The target is the IrrE N-terminal-like domain-containing protein from Peptococcaceae, and the binder is a 65-residue minibinder.

Target sequence: MNIAIKKALAVLENYGLLSCVLTFRQIQSILDSENIIFNNFSFNGRLKERYISTGDGISIITINGDAETQDAKHLTAHALGHHFLHKGNYAYIDNIVLDKHENQAEDFAAILLVPPLALSKSKPSTTIELTELFEIPLHLAERRLKIFEMHGL

Starting binder: METRRRKRIKKRIKRRLTRLFQRAKRRAFAAFNSTDDDGDDDGDDVIEAALDEIEFFQFIIKQYA

A model of the two together, with the target as the first chain:
Amino acid sequence: MNIAIKKALAVLENYGLLSCVLTFRQIQSILDSENIIFNNFSFNGRLKERYISTGDGISIITINGDAETQDAKHLTAHALGHHFLHKGNYAYIDNIVLDKHENQAEDFAAILLVPPLALSKSKPSTTIELTELFEIPLHLAERRLKIFEMHGL
Amino acid sequence: METRRRKRIKKRIKRRLTRLFQRAKRRAFAAFNSTDDDGDDDGDDVIEAALDEIEFFQFIIKQYA
């Protein structure tokens, strides 16, 4: 089990969210507790998100302001992956091949937004049902189910 | 009222954002000046991302004026 999955489980446990379908308000509570400043910005192209660690225990997450709920949850959880795993300075660009750190952030987001106990309780029949139950994009639901297949989570 | 600590933190945040902005400007300049043989579509995406970064940094730095 990779470090991104382990970290996401630890965060869920720390916040008492292992059996929850996370709402954006619950995600905002994590942001506040982690001293993360949250912004929206209307990016014009495929750049959808920036994560920046400022070096004084404060970080900044900015996501595309035109994002619908499922995309806003995904982008914010992906940036939280960088916060908990990497820090530094990261950009999420839509429709590119992901490097190692971006893949880790995606694994983190998949577990955070679809916690193991919530997944086992809901038992979705299809990938599309998973997207609807957890309000996440299809590609993240596909990634989440692959994690379940590989690790039993 | 801002505290002395908060003013120092805002100044450090602005300084870091300004350094990242200068790097984004250099990347944008390089993208505009490169000859792209490997794929015209790749070149357009690089330029588009660079412009988005410039606009983002202008926006975010303004929050810490």
């Amino acid at each position: 089990m990779n470090i991104a999955i382990k970290k996401a489980l630890a965060v869920l446990e720390n916040y008492g969210l292992l059996s929850c379908v996370l709402t954006f308000r619950q995600i905002q509570s994590i942001l506040d507790s982690e001293n993360i400043i949250f912004n929206n910005f209307s990016f014009n192209g495929r750049l959808k998100e920036r994560y920046i660690s400022t070096g004084d225990g404060i970080s900044i997450i900015t996501i595309n302001g035109d994002a619908e709920t499922q995309d806003a949850k995904h982008l914010t959880a992906h940036a939280l992956g960088h916060h908990f795993l990497h820090k530094g300075n990261y950009a999420y660009i839509d429709n590119i091949v992901l490097d190692k750190h971006e893949n880790q952030a995606e694994d983190f987001a998949a577990i955070l937004l679809v916690p193991p106990l919530a997944l086992s309780k809901s038992k979705p029949s299809t990938t599309i049902e998973l997207t609807e139950l957890f309000e996440i994009p299809l590609h993240l639901a596909e990634r989440r189910l692959k994690i379940f297949e590989m690790h039993g989570l | 009222m801002e505290t002395r600590r908060r003013k120092r933190i805002k100044k450090r945040i602005k300084r870091r954002l300004t350094r990242l902005f200068q790097r984004a400007k250099r990347r944008a300049f390089a993208a505009f000046n490169s000859t792209d043989d490997d794929g015209d579509d790749d070149g357009d995406d690089v330029i588009e991302a660079a412009l988005d970064e410039i606009e983002f940094f202008q926006f975010i730095i303004k929050q810490y004026a």

Every structure and every effect on binding described here is computed, not measured, so read each one as a prediction.

## Variant 1: Y64S

The first mutation replaces Tyr64, near the end of the binder's helix 2, with serine. In the starting design, this tyrosine lies against Ile60 of the target. Y64S, within the binding region of the binder, is predicted to disfavor binding to the target. The model finds no settled placement for Ser64, so the contact with Ile60 goes. Serine is probably too small and polar to replace a large aromatic ring beside isoleucine. The starting design remains the best so far.

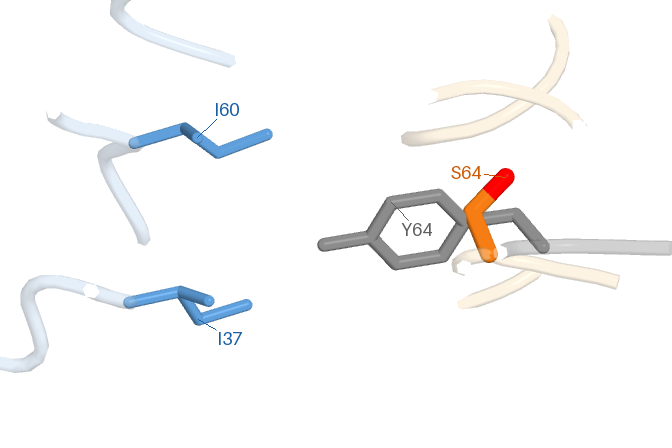
Close-up of Y64S, with the old side chain in gray, the new one in orange and the target's Ile37 and Ile60 in blue. The close-ups each come from a single predicted structure, whose polar contacts are dashed; the text goes by what most predictions agree on, which may be fewer bonds.

## Variant 2: I9V

Ile9 sits early in the binder's helix 1 and makes only marginal contact with the target's Ile58. The mutation to valine trims it slightly. The I9V variant is predicted to keep the affinity of the best design so far. Val9 has the same faint contact with Ile58. A few contacts made by binder residues Asp45, Asp52 and Phe57 also disappear from the model, without a visible cost. The likely reason for the neutral result is that one small hydrophobic side chain replaces another at the edge of the interface. The starting design stays in place.

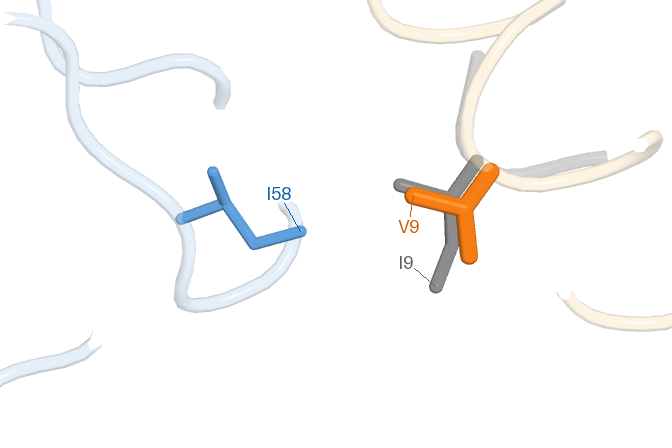
Close-up of I9V, showing the target's Ile58.

## Variant 3: D52W

Asp52, in the binder's helix 2, packs against Phe43, Asn44 and Leu47 of the target, and its side chain hydrogen-bonds to the backbone of target residues Asn44 and Gly45. Here it becomes tryptophan. The D52W variant is set against the best design so far, and its predicted binding to the target is inferior. Trp52 has no reliable position in the model. A bulky, uncharged ring probably cannot stand in for a compact acid that hydrogen-bonds to this loop. The mutation is dropped.

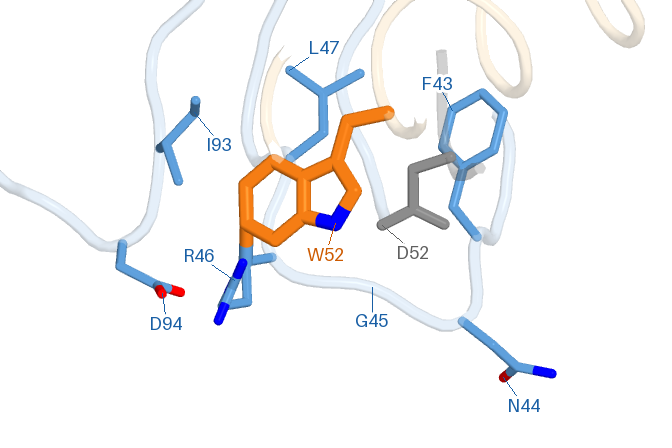
Close-up of D52W, showing the target's Phe43, Asn44, Gly45, Arg46, Leu47, Ile93 and Asp94.

## Variant 4: E48S

Glu48 of helix 2 rests against the target's Gly45. The mutation to serine shortens the side chain and removes its charge. E48S is expected to leave binding as is. Ser48 keeps only a slight contact with Gly45. Glycine has no side chain to pair with a charge, which may be why losing the glutamate matters so little. The starting design is still the best so far.

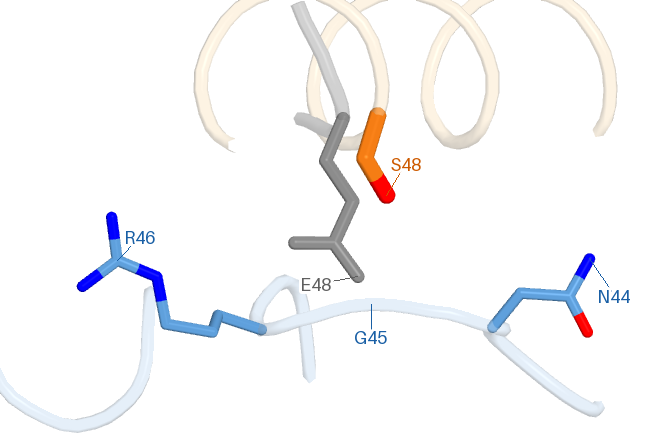
Close-up of E48S, showing the target's Asn44, Gly45 and Arg46.

## Variant 5: D45L

Asp45, at the start of the binder's helix 2, packs against the target's Arg46 and forms a salt bridge with it. Leucine can do the first but not the second. In the event of D45L, predicted affinity for the target will probably stay put. Leu45 still packs against Arg46, though the salt bridge is gone. The remaining contact may make up for the lost charge pair, which suggests that this salt bridge adds little. The mutation is not carried forward.

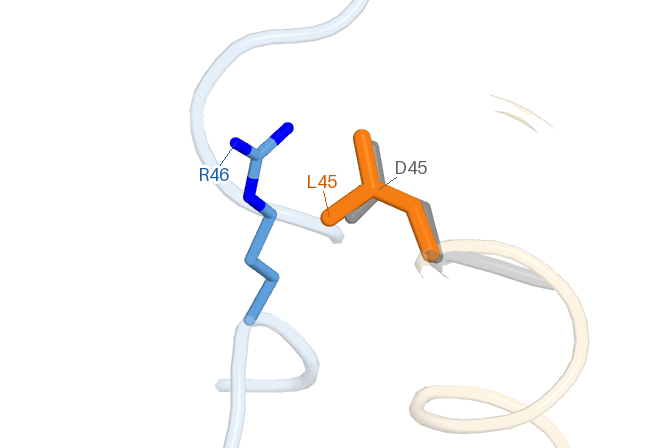
Close-up of D45L, showing the target's Arg46.

## Variant 6: F59W

Phe59 of helix 2 packs against the target's Phe41. The mutation swaps one aromatic side chain for a larger one. Predicted effect on affinity, F59W: beneficial. Trp59 keeps the contact with Phe41 and adds one with the target's Asn39, while the binder's Phe57 loses its contact with Arg50. The larger aromatic surface is the likely source of the gain. F59W is carried forward, and the best design so far is now the start plus this mutation.

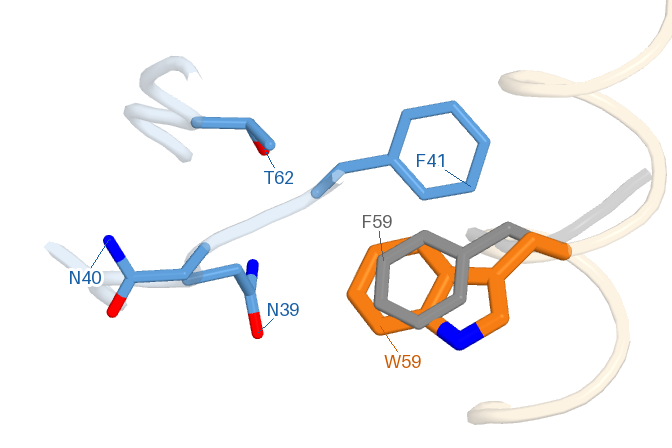
Close-up of F59W, showing the target's Asn39, Asn40, Phe41 and Thr62.

## Variant 7: D52V

Position 52 comes up again, now beside Trp59. Asp52 still packs against the target's Phe43, Asn44 and Leu47 and hydrogen-bonds to the backbone of Asn44 and Gly45. Valine replaces it. D52V, within the binding region of the binder, is predicted to disfavor binding to the target, and by a large margin. Val52 touches only Phe43. Binder residues Glu48 and Glu55 also lose their contacts with Gly45 and Asn44. Valine's side chain cannot hydrogen-bond, which probably accounts for part of the loss. The F59W design remains the best so far.

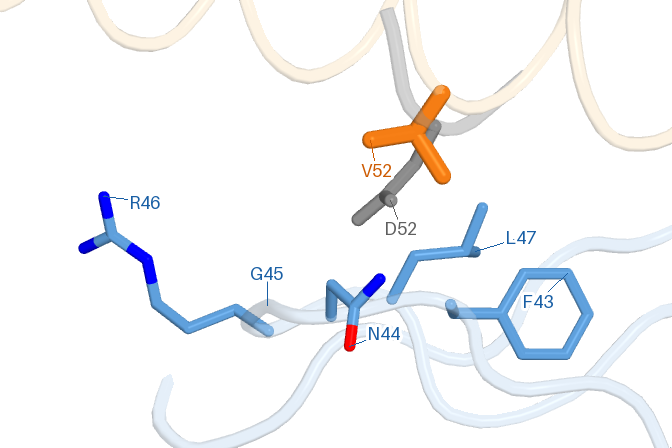
Close-up of D52V in the F59W design, showing the target's Phe43, Asn44, Gly45, Arg46 and Leu47.

## Variant 8: F56T

Phe56 has the widest set of contacts on helix 2, packing against the target's Phe41, Phe43, Arg50, Ile52 and Thr62. The mutation puts threonine there. The F56T variant is predicted to lose a great deal of affinity for the target. The model cannot place Thr56 with confidence. A small, partly polar side chain probably cannot fill the space a phenylalanine takes up among so many neighbors. The mutation is dropped.

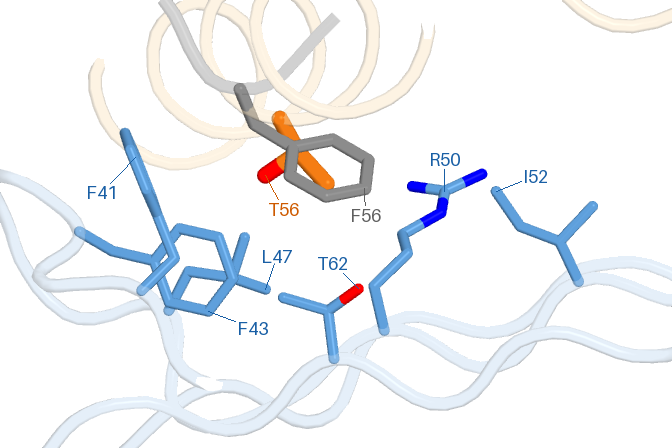
Close-up of F56T, showing the target's Phe41, Phe43, Leu47, Arg50, Ile52 and Thr62.

## Variant 9: E48N

Glu48, which packs against the target's Gly45, is now changed to asparagine, which is shorter and uncharged. The E48N variant is set against the best design so far, and its predicted binding to the target is indistinguishable. Asn48 holds no lasting contact with the target. As with serine, losing the charge and the contact has no visible cost, so this position probably contributes little. The F59W design stays in place.

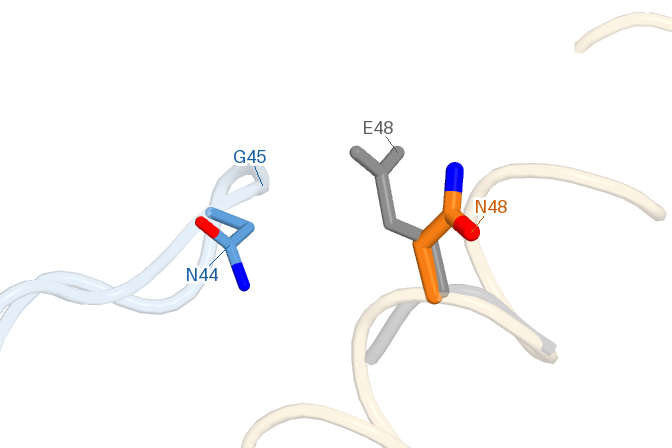
Close-up of E48N in the F59W design, showing the target's Asn44 and Gly45.

## Variant 10: E53D

Glu53 of helix 2 forms a salt bridge with the target's Arg50. Aspartate keeps the negative charge on a shorter side chain. E53D is expected to improve binding. In the model, Asp53 keeps the salt bridge and also packs against the target's Leu47, while the binder's Phe57 regains its contact with Arg50. The shorter acid seems to suit this spot better, perhaps through those added contacts. E53D is carried forward together with F59W.

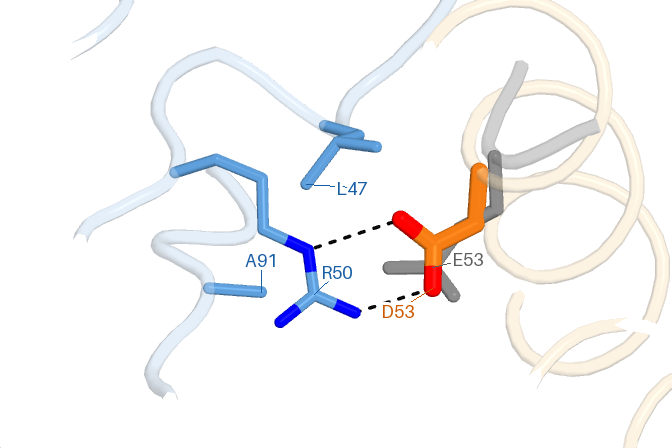
Close-up of E53D, showing the target's Leu47, Arg50 and Ala91.

## Variant 11: D53Y

The new Asp53, with its salt bridge to the target's Arg50 and its contact with Leu47, is itself changed, to tyrosine. In the event of D53Y, predicted affinity for the target will probably decrease sharply. Tyr53 finds no dependable position. Tyrosine is much larger and lacks the negative charge that pairs with Arg50, and either difference could explain the drop. The design with F59W and E53D remains the best so far.

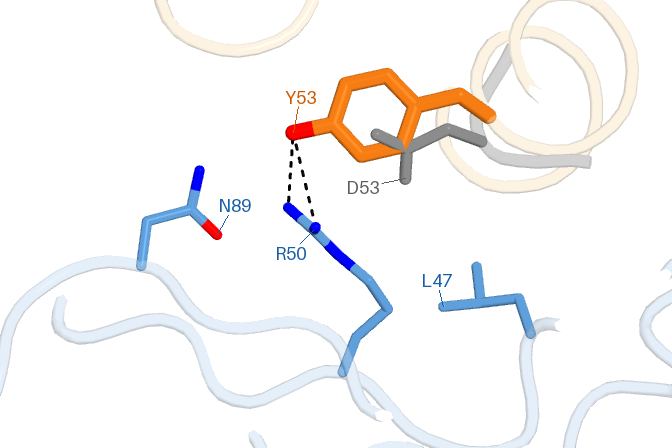
Close-up of D53Y, showing the target's Leu47, Arg50 and Asn89.

## Variant 12: I9R

Ile9, still only grazing the target's Ile58, becomes arginine, which is long and positively charged. Predicted effect on affinity, I9R: none expected. Arg9 packs against Ile58 more fully than isoleucine does, but the extra contact brings no predicted gain. Arginine's charge has no partner in the modeled contacts, which may be why. The mutation is not carried forward.

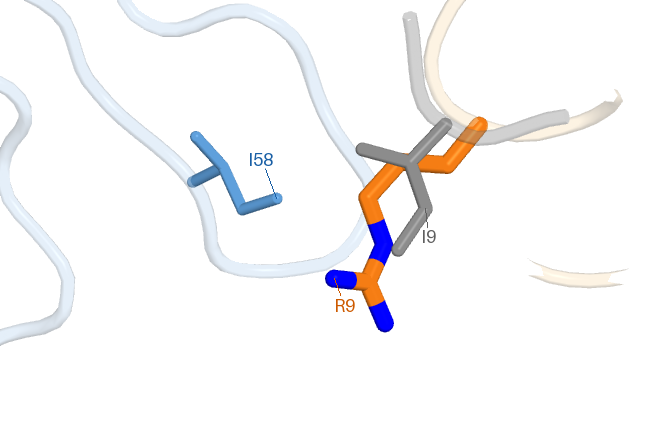
Close-up of I9R, showing the target's Ile58.

## Variant 13: D52V

The change from Asp52 to valine returns, this time with Asp53 next to it. In this design, Asp52 packs against the target's Leu47 and hydrogen-bonds to the backbone of Gly45. D52V, within the binding region of the binder, is now predicted to have a neutral influence on binding to the target. Val52 packs against Phe43 and Leu47. That hydrophobic contact may offset the lost hydrogen bond, but the contacts do not fully explain why the same mutation is so costly before E53D. The best design so far is unchanged.

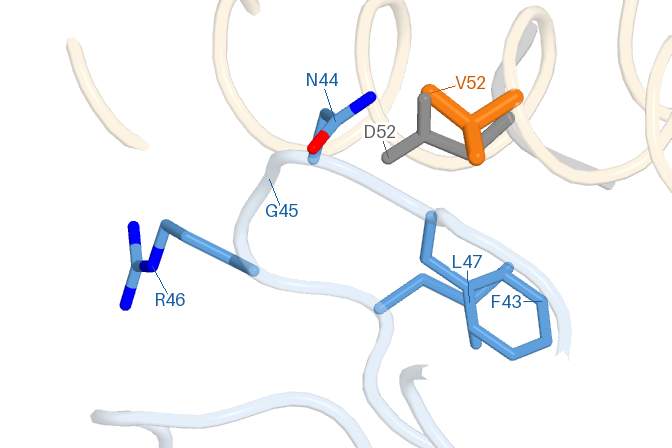
Close-up of D52V in the design with F59W and E53D, showing the target's Phe43, Asn44, Gly45, Arg46 and Leu47.

## Variant 14: E48N

Asparagine is also tried again at position 48, where Glu48 packs against the target's Gly45. The E48N variant is predicted to keep the affinity of the best design so far. Once more, Asn48 makes no stable contact with the target. The repeat agrees with the earlier result and suggests that the glutamate is dispensable in this design too. The mutation is not carried forward.

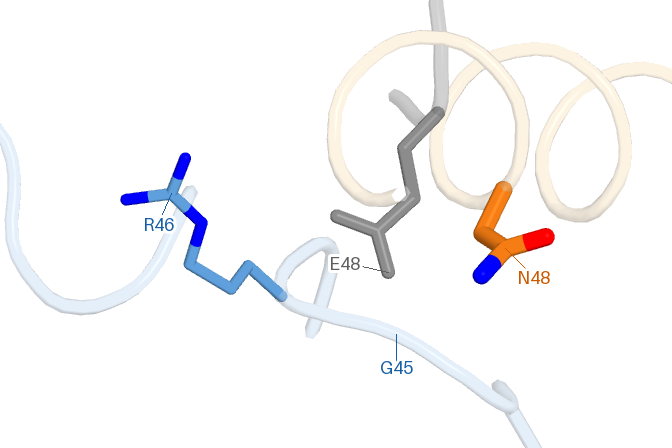
Close-up of E48N in the design with F59W and E53D, showing the target's Gly45 and Arg46.

## Variant 15: F57L

Phe57 of helix 2 packs against the target's Arg50 and Ile52. Leucine is also hydrophobic, but smaller and not aromatic. The F57L variant is set against the best design so far, and its predicted binding to the target is inferior. Leu57 only grazes Ile52 and no longer reaches Arg50, and the neighboring Phe56 loses its own contact with Ile52. The smaller side chain probably covers too little of this surface. The mutation is dropped.

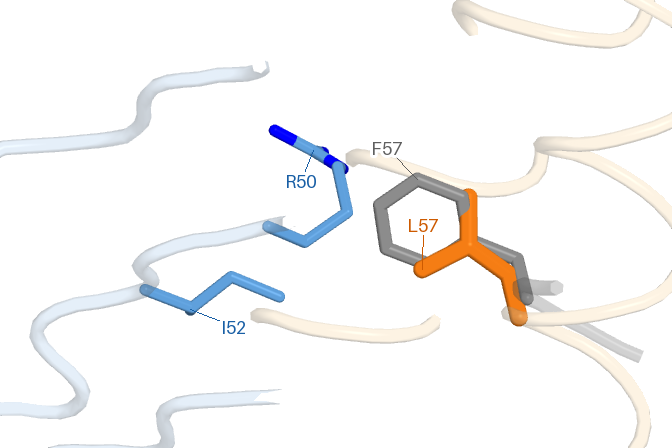
Close-up of F57L, showing the target's Arg50 and Ile52.

## Variant 16: R12K

Arg12 of helix 1 packs against the target's Asp56 and forms a salt bridge with it. Lysine carries the same positive charge. R12K is expected to leave binding as is. Lys12 keeps the salt bridge but packs less closely. The preserved charge is the likely reason that nothing changes. The best design so far still has arginine here.

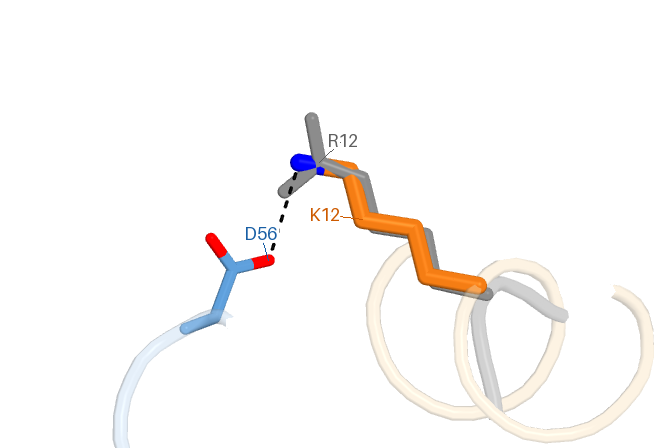
Close-up of R12K, showing the target's Asp56.

## Variant 17: E48Q

Glu48, against the target's Gly45, becomes glutamine, which is similar in size but uncharged. In the event of E48Q, predicted affinity for the target will probably stay put. Gln48 brushes Asn44 and Gly45 lightly. This is the third replacement at this position with no visible effect, which again suggests that the charge is not needed. The mutation is not carried forward.

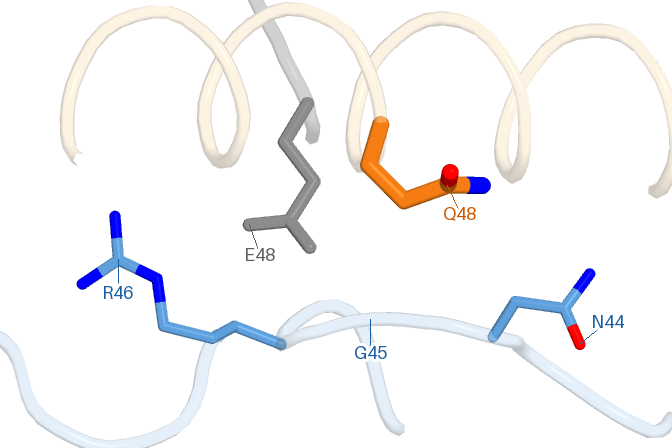
Close-up of E48Q, showing the target's Asn44, Gly45 and Arg46.

## Variant 18: A49I

Ala49 of helix 2 makes only slight contact with the target's Leu47 and Ile93. Isoleucine is a much larger hydrophobic side chain. Predicted effect on affinity, A49I: beneficial. Ile49 now packs firmly against Ile93. The added hydrophobic surface next to another isoleucine is the likely reason. A49I is carried forward.

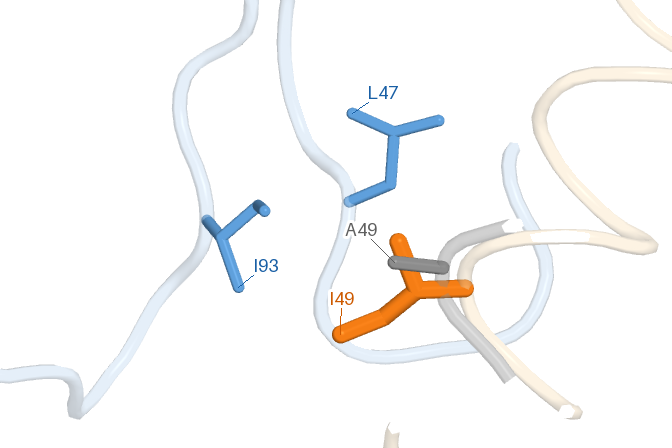
Close-up of A49I, showing the target's Leu47 and Ile93.

## The best design

The overall best is the starting design with F59W, E53D and A49I. It is predicted to bind far better than the start.

Final binder: METRRRKRIKKRIKRRLTRLFQRAKRRAFAAFNSTDDDGDDDGDDVIEIALDDIEFFQWIIKQYA

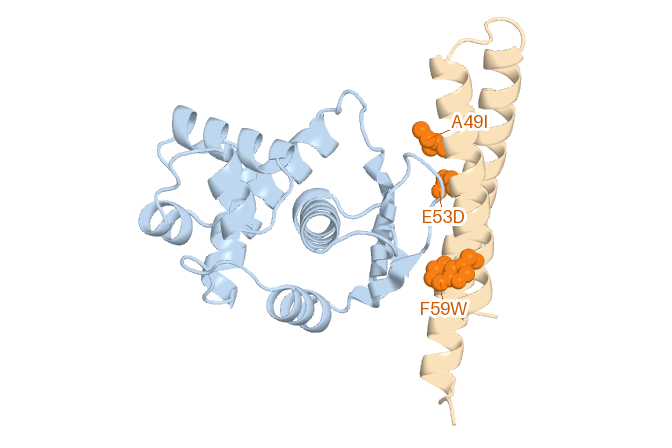
The whole final complex, with the target in pale blue, the binder in pale orange and the side chains that differ from the start as orange spheres.

## What this target wants from a binder

The predictions favor a second helix that sets large hydrophobic side chains against the target's strands. Position 56 needs a phenylalanine or something similarly bulky, since threonine is very costly there. Position 57 favors phenylalanine over leucine, position 59 favors tryptophan over phenylalanine, and position 64 needs more than a serine. Position 49 rewards a switch from alanine to isoleucine, beside the target's Ile93.

Position 53 calls for a short acid facing Arg50. Aspartate is favored over glutamate, and tyrosine is best avoided. Aspartate is the safer choice at position 52: tryptophan is unfavorable in the starting design, while the cost of valine depends on the rest of the design. On helix 1, either arginine or lysine at position 12 can pair with Asp56.

Positions 9, 45 and 48 tolerate every change tried, so they are poor places to look for gains but may offer freedom for other needs. Ile13, Arg16, Leu17 and Leu20 of the binder also touch the target, but none of them is varied here, so their importance remains open.